# Mutating a minibinder against Psychromonas glucokinase

The surface that this binder covered in its starting model combined several β-strands, their neighbouring loops and a little helix, with hydrophobic side chains lying among charged ones. It belonged to glucokinase from Psychromonas, represented by a sequence that may be only part of the enzyme.

Target sequence: MLSVVADVGGTNIRLSVCDLETGELTKLREFACAEFITLDAALVQYFSTLQGEVKHLCIGIACPVENDHVVMTNLSWEFSKKSLKEKLKLESLYVINDYTAISLAVPQQFSLK

The binder was a helical miniprotein of 82 residues.

Starting binder: MSVIERLRRLLLEVFRELRRRGVDAGFLVEWIYLAHKVLDLAEERGASDEKIRRIIAELREIAESTDEEKHIRFFDEVKRSI

The predicted pose of the binder on its target:
């Protein structure tokens, strides 16, 4: 059972595995966003390099994330959080705005419900 | 000890407490993401940056709270909302 964090920038996506015992990040990979038609295609490719099923995912994006439908302005990427979670068979999915990551005092902003 | 190293230790203290309380794995992943983003930002901007200092102060309040029941209730509420 694996946990992954994804940091989606304007041109690159960075992905790492979280160790839930130590809090360490490992298996860092960076891809050009332009290599993929969709965000889930990039995620699927990264997951295919791992040994095990990914069940927990956190995605940080520099765009509005309040709605279920997320649109990234510099990319032709858009997705439904609910659909992405179901397609990837995740137990939990957090999609957060990078600007709110600085605040740490407002965890309710990251609810998936 | 540097401010950034103190920040790293505070983030680890909160992480360990969350694990000890049995907080949901999804929330732990979110915490790890946020913690590493804070450390990246601190390394980029330096420890004197106003946003970094504010984040450290907020983390200190959470990590140094003497009311463990408030911590447990807060984390339990977040866990239930997920």

All structures and effects on binding were computed rather than measured, and reflect how a structure prediction model judged the interface. At each step, a script mutated the incumbent, meaning the best design so far, and the variant was compared with it. Mutated positions always belong to the binder.

## 1. Positions 15 and 25

The first step combined F to K at position 15 with A to P at position 25. F15, in the first helix, lay against the target's loop from L20 to G23, and A25, in the second, touched target H56.

The binder's predicted hold on the target was essentially unchanged, so the starting design remained the incumbent. In a shifted pose, K15 hydrogen-bonded to the backbone of target E21 and still touched G23, while P25 kept the H56 contact. The new polar interaction may have offset the loss of the ring.

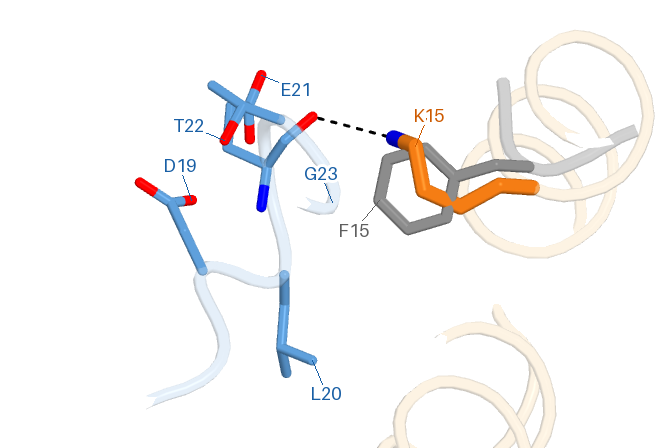
F to K at position 15 beside target L20 to G23, with the old side chain gray, the new one orange and target residues blue. The close-ups each come from a single predicted structure, whose polar contacts are dashed; the text goes by what most predictions agree on, which may be fewer bonds.

## 2. Position 32

This step changed I to Y at position 32, in the second helix, where isoleucine rested against target C18 and G23.

In silico, affinity declined sharply, and the mutation was dropped. The model could no longer place the binder reliably, so no new contacts could be read. Tyrosine was probably too bulky or too polar for this site.

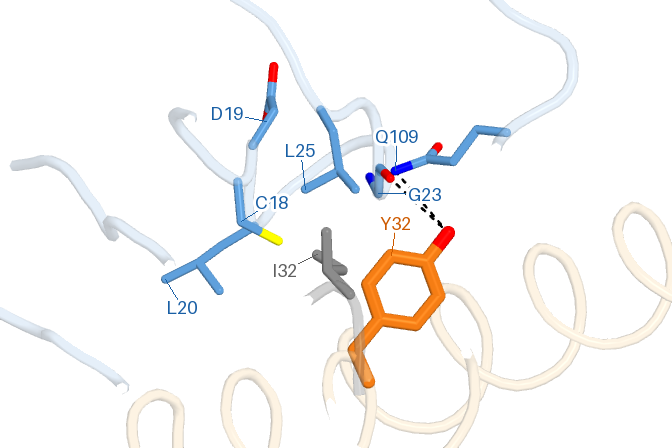
I to Y at position 32, near target C18, L20, G23 and L25.

## 3. Position 40

Further along the same helix came D to E at position 40. The aspartate had no consistent contact with the target.

The model indicated a stronger interface, and this variant became the incumbent. The pose shifted, and E40 formed a salt bridge with target R14, although it also approached the like charge of target D7. The extra methylene probably gave the carboxylate the reach it needed.

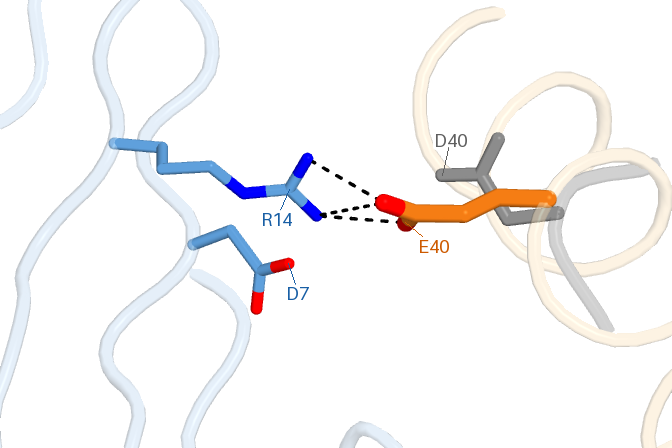
D to E at position 40, with target D7 and R14.

## 4. Positions 33 and 36

Here Y to V at position 33 accompanied H to L at position 36. Y33 lay across target V5, D7, C58, G60 and I96 and hydrogen-bonded to D7. H36 touched target L25 and hydrogen-bonded to the backbone of G23.

The predicted hold was far weaker, and both mutations were discarded. No dependable binding pose emerged. Losing the tyrosine was a plausible cause, since valine could replace neither its broad ring nor its hydroxyl, but neither mutation was tested alone.

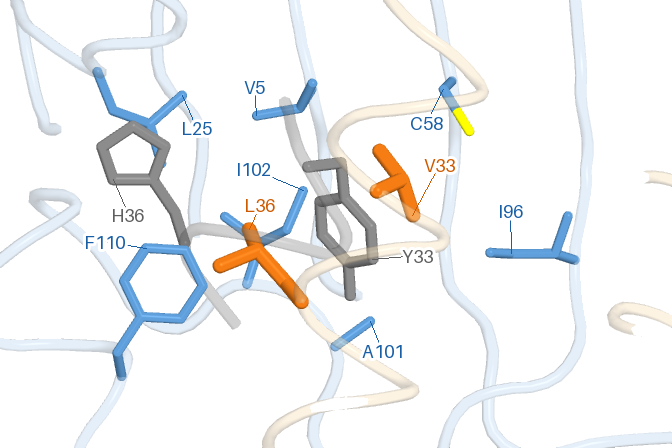
Y to V at position 33 and H to L at position 36, among target V5, L25, C58, I96 and F110.

## 5. Positions 15 and 37

This step paired F to L at position 15 with K to R at position 37. F15 covered the target's L20 to G23 loop, while K37 formed a salt bridge with target D7, close to the positive R14.

Computed affinity was on par with the incumbent's, and the pair was not kept. L15 only grazed the loop. R37 bridged both D7 and D98 on the target and hydrogen-bonded to T100, though it remained near R14. A gain at one position may have cancelled a loss at the other.

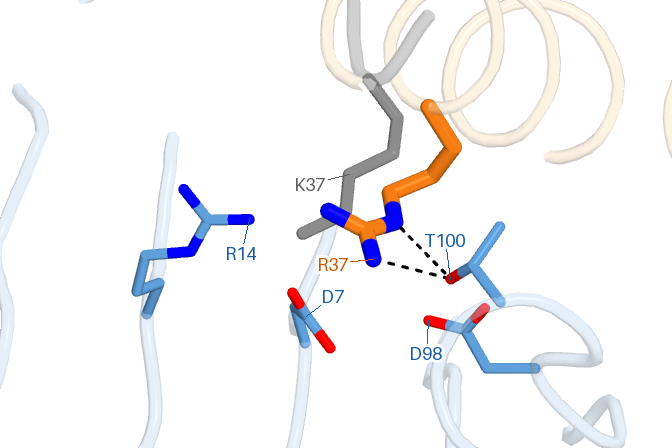
K to R at position 37, with target D7, R14, D98 and T100.

## 6. Position 19

Next came R to K at position 19, in the first helix. The arginine hydrogen-bonded to the backbone of target L20 and leaned against E21.

According to the model, the interface was about as strong as before, so the arginine stayed. The pose shifted, and K19 made a backbone hydrogen bond and a salt bridge with target E21. Either long, positive side chain apparently suited this acidic loop.

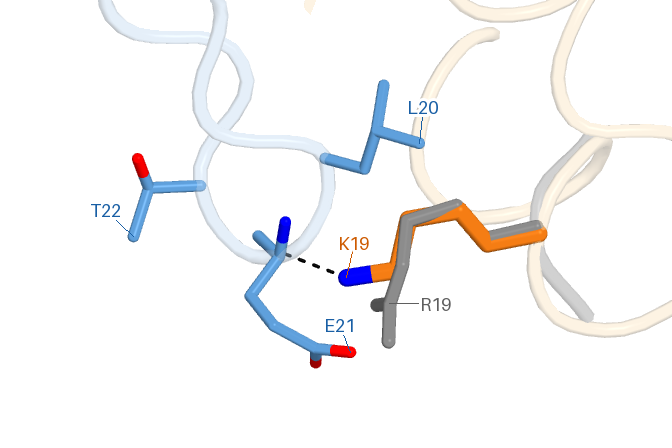
R to K at position 19, beside target L20, E21 and T22.

## 7. Positions 29 and 32

V to Y at position 29 was combined with I to K at position 32. V29 touched target C58, and I32 sat among target C18, L20, G23 and L25.

This variant's hold was predicted to be much weaker, and it was set aside. The model found no trustworthy arrangement of the complex. A large ring at 29 could have crowded the strands, and a charge at 32 could have been costly among nonpolar neighbours, but the two effects could not be separated.

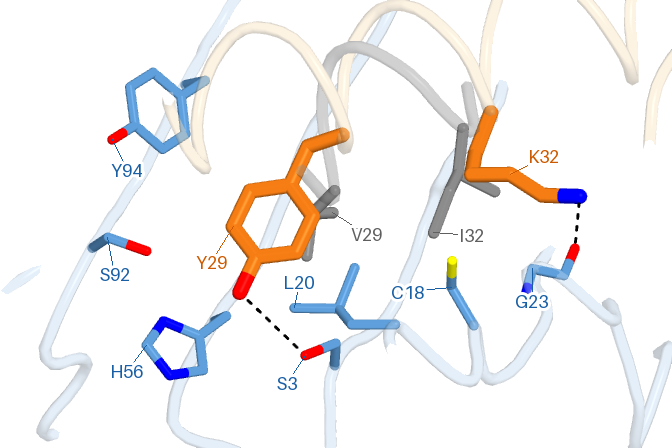
V to Y at position 29 and I to K at position 32, near target S3, C18, L20, G23 and H56.

## 8. Position 54

In the third helix, R to E at position 54 reversed the charge of a residue that rested against target Y99.

In silico, affinity stayed level, and the incumbent stood. E54 scarcely reached Y99, which suggested that the arginine's contact had contributed little.

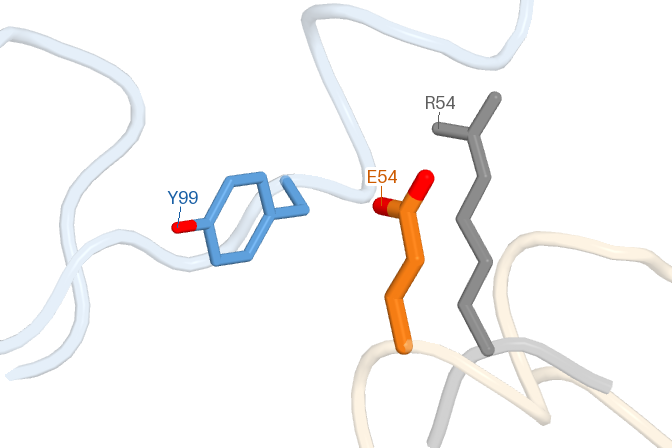
R to E at position 54, beside target Y99.

## 9. Position 58

One turn along, E to Q at position 58 neutralized a glutamate that only brushed target Y99.

The model judged the interface comparable, and the mutation was not adopted. Q58 made only glancing contact with target I96 and N97, so the charge here seemed unimportant.

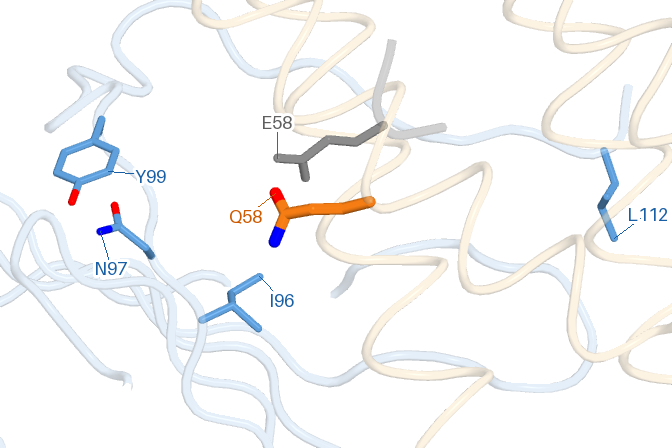
E to Q at position 58, near target I96, N97 and Y99.

## 10. Position 58

E to D at position 58 shortened the same glutamate, with its faint contact to target Y99, while keeping the charge.

The predicted hold was again about the same, and E58 remained. D58 lay against Y99 and hydrogen-bonded to it. A hydrogen bond at the edge of an interface competes with water, which may explain why it brought no benefit.

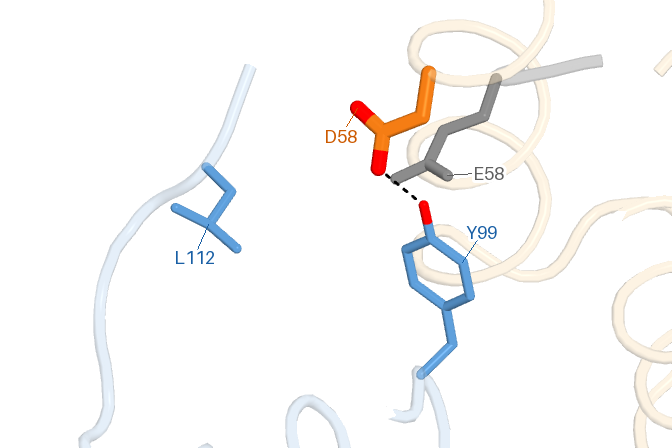
E to D at position 58, with target Y99 and L112.

## 11. Position 61

E to D at position 61 shortened another third-helix glutamate, one with no lasting target contact.

Computed affinity roughly matched that of the incumbent, which was retained. D61 did not engage the target either, so side-chain length probably had little to act on.

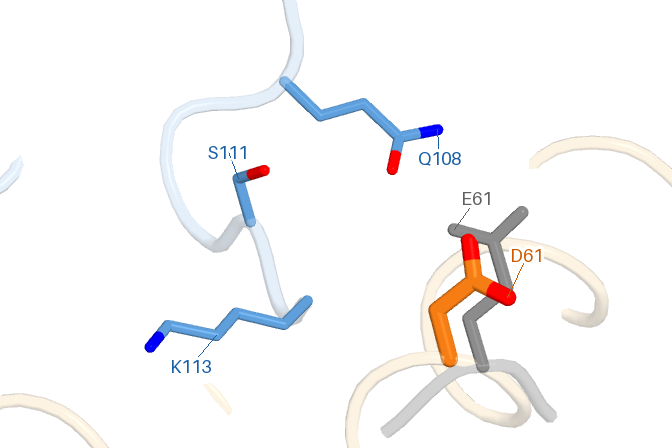
E to D at position 61, with target Q108, S111 and K113.

## 12. Position 28

Back in the second helix, L to I at position 28 replaced a leucine that just grazed target L20.

The modelled interface was neither clearly stronger nor weaker, and the leucine stayed. I28 sat more fully against L20, but binder V29 lost target C58 and binder I32 lost target L25. The packing seemed to have been redistributed without a net gain.

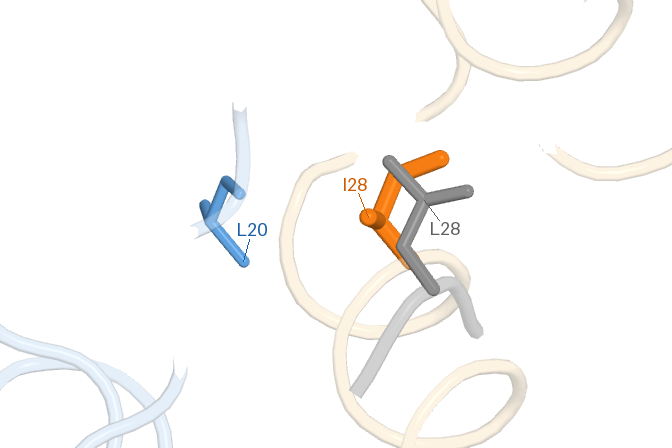
L to I at position 28, beside target L20.

## 13. Positions 29 and 32

This step joined V to T at position 29 with I to L at position 32. The valine touched target C58, and the isoleucine contacted target C18, L20, G23 and L25.

The predicted hold was stronger, and both mutations entered the incumbent. T29 hydrogen-bonded to target S3 and touched H56, while L32 kept contact with C18 and G23. Unlike the substitutions in steps 2 and 7, these preserved size and left position 32 aliphatic. The new hydrogen bond or leucine's different shape may have helped, but credit belonged to the pair.

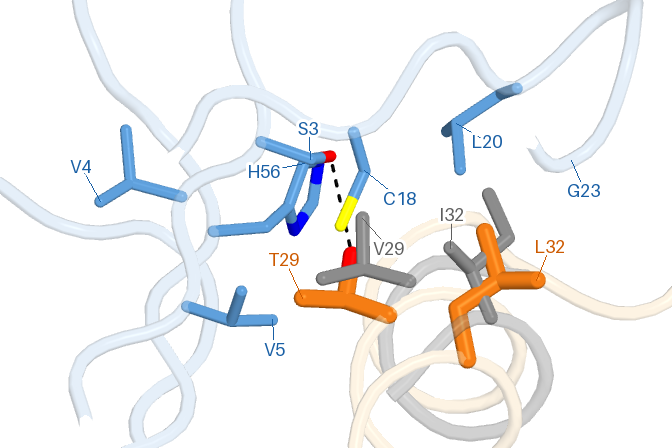
V to T at position 29 and I to L at position 32, near target S3, C18, G23 and H56.

## 14. Position 36

H to V at position 36 replaced the histidine that touched target L25 and hydrogen-bonded to the backbone of G23.

In silico, affinity improved, making this the new incumbent. In a shifted pose, V36 nestled against target L25 and F110, binder L12 reached target L112, and binder L28 settled against target L20. Hydrophobic packing apparently outweighed the lost hydrogen bond. Leucine here had fared badly in step 4, but that variant had also lost Y33.

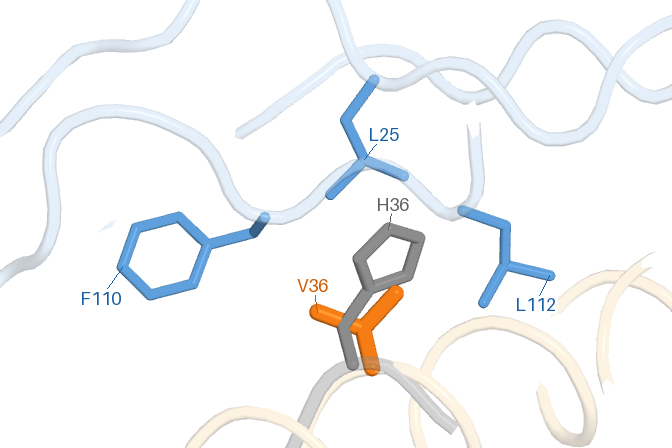
H to V at position 36, with target L25, F110 and L112 and the old binder laid onto the new pose.

## 15. Position 44

E to L at position 44 put a hydrophobic side chain where the second helix had made no regular target contact.

The model pointed to a weaker interface, so the glutamate was kept. L44 merely skimmed target L104, and binder I82 gained a contact with target D98. The leucine may have been left largely exposed, but the contacts did not clearly explain the decline.

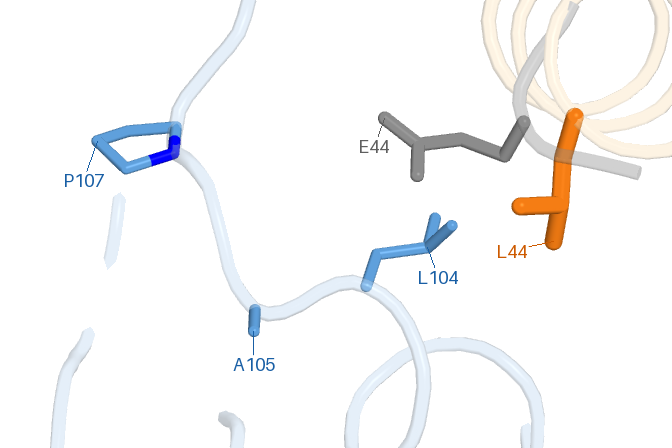
E to L at position 44, near target L104, A105 and P107.

## 16. Position 26

G to N at position 26 added a side chain to the second helix where glycine lay just within reach of target H56, S92 and Y94.

The predicted hold was far weaker, and the mutation was rejected. N26 pressed against S92 and Y94, while binder L34 lost contact with target I96. Glycine had probably allowed a close approach that asparagine obstructed.

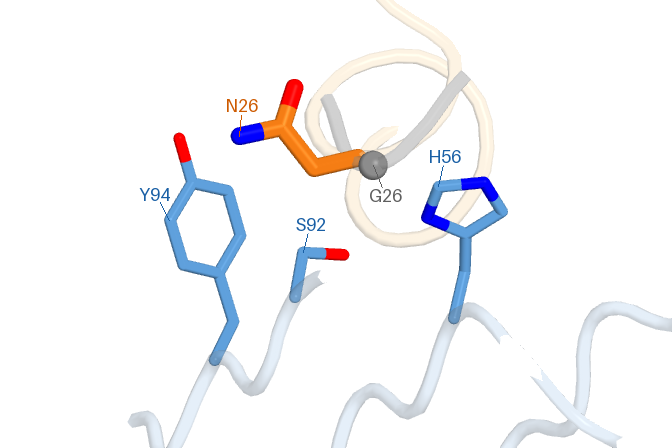
G to N at position 26, facing target H56, S92 and Y94.

## 17. Position 15

F to M at position 15 replaced the ring that now rested on target L20 and G23.

Computed affinity fell steeply, and F15 was retained. M15 touched only L20, and the pose shifted. Despite new contacts elsewhere, binder R19 and Y33 lost their hydrogen bonds to target L20 and D98, respectively, and binder L34 lost target I96.

The ring may have steadied this particular pose. Lysine and leucine had been tolerated here, though in earlier designs and alongside other mutations, so an aromatic residue was not a general requirement.

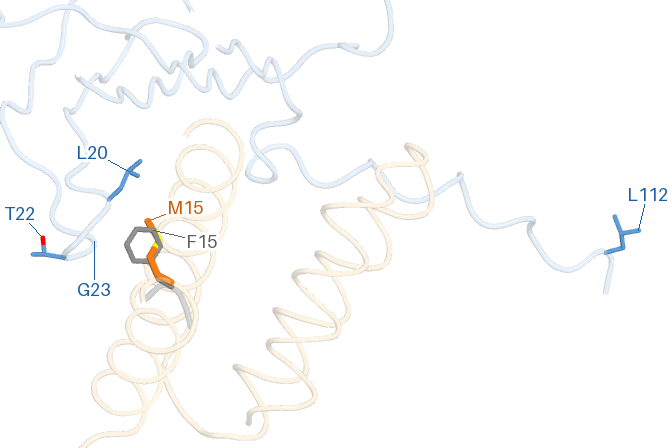
F to M at position 15, near target L20, T22, G23 and L112.

## 18. Positions 66 and 79

T to V at position 66 came with K to F at position 79. T66, in a loop, had no persistent target contact, and K79, in the fourth helix, lightly touched target N97 and D98.

The model rated the interface about equal, and neither mutation was carried forward. V66 stayed clear of the target. F79 lay against target Y99, but binder Y33 and K37 lost their polar links to target D98, possibly cancelling any gain.

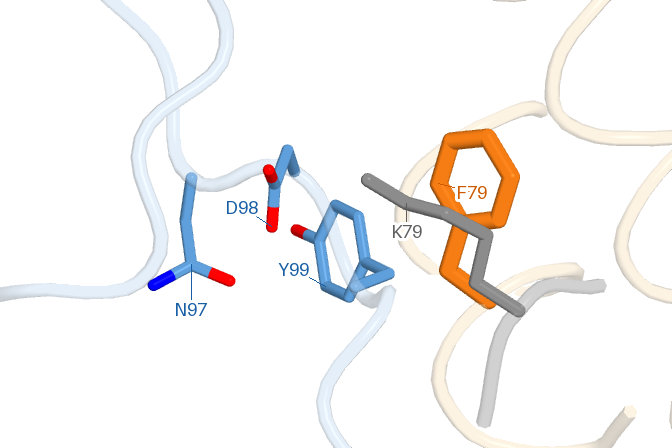
K to F at position 79, with target N97, D98 and Y99.

## What this target wants from a binder

The best design was the incumbent from step 14. It carried D to E at position 40, V to T at position 29, I to L at position 32 and H to V at position 36. Its interface was modelled with confidence, and its predicted binding was far better than that of the starting design.

Final binder: MSVIERLRRLLLEVFRELRRRGVDAGFLTEWLYLAVKVLELAEERGASDEKIRRIIAELREIAESTDEEKHIRFFDEVKRSI

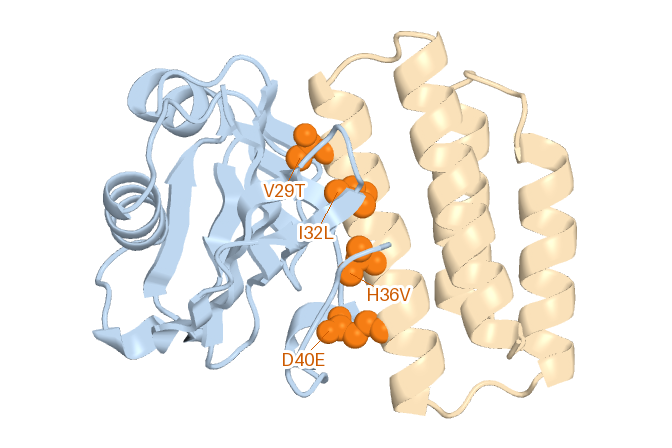
The final complex, with the target pale blue, the binder pale orange and side chains that differ from the start shown as orange spheres.

The binder's second helix carried most of the interface. At its centre, the predictions favored tyrosine at 33, spanning the target's strands and hydrogen-bonding to D7 and D98. Around it they favored compact residues: glycine at 26, threonine at 29 facing target S3, leucine at 32 against target C18, G23, L25 and L112, and valine at 36 against target L25 and F110.

The favored charges complemented the target's own, with lysine or arginine at 37 for D7 and D98, and glutamate at 40, long enough to reach R14. In the first helix, phenylalanine at 15 and a positive residue at 19 suited the target's L20 to G23 loop.

The predictions argued against asparagine at 26, tyrosine at 32, leucine at 44 and, in the final pose, methionine at 15. Paired mutations also cautioned against shrinking Y33, or combining bulk at 29 with charge at 32. The mutations tried in the third and fourth helices made little difference, even when they added a contact. What the predictions favored most was a close fit of size and charge along the second helix.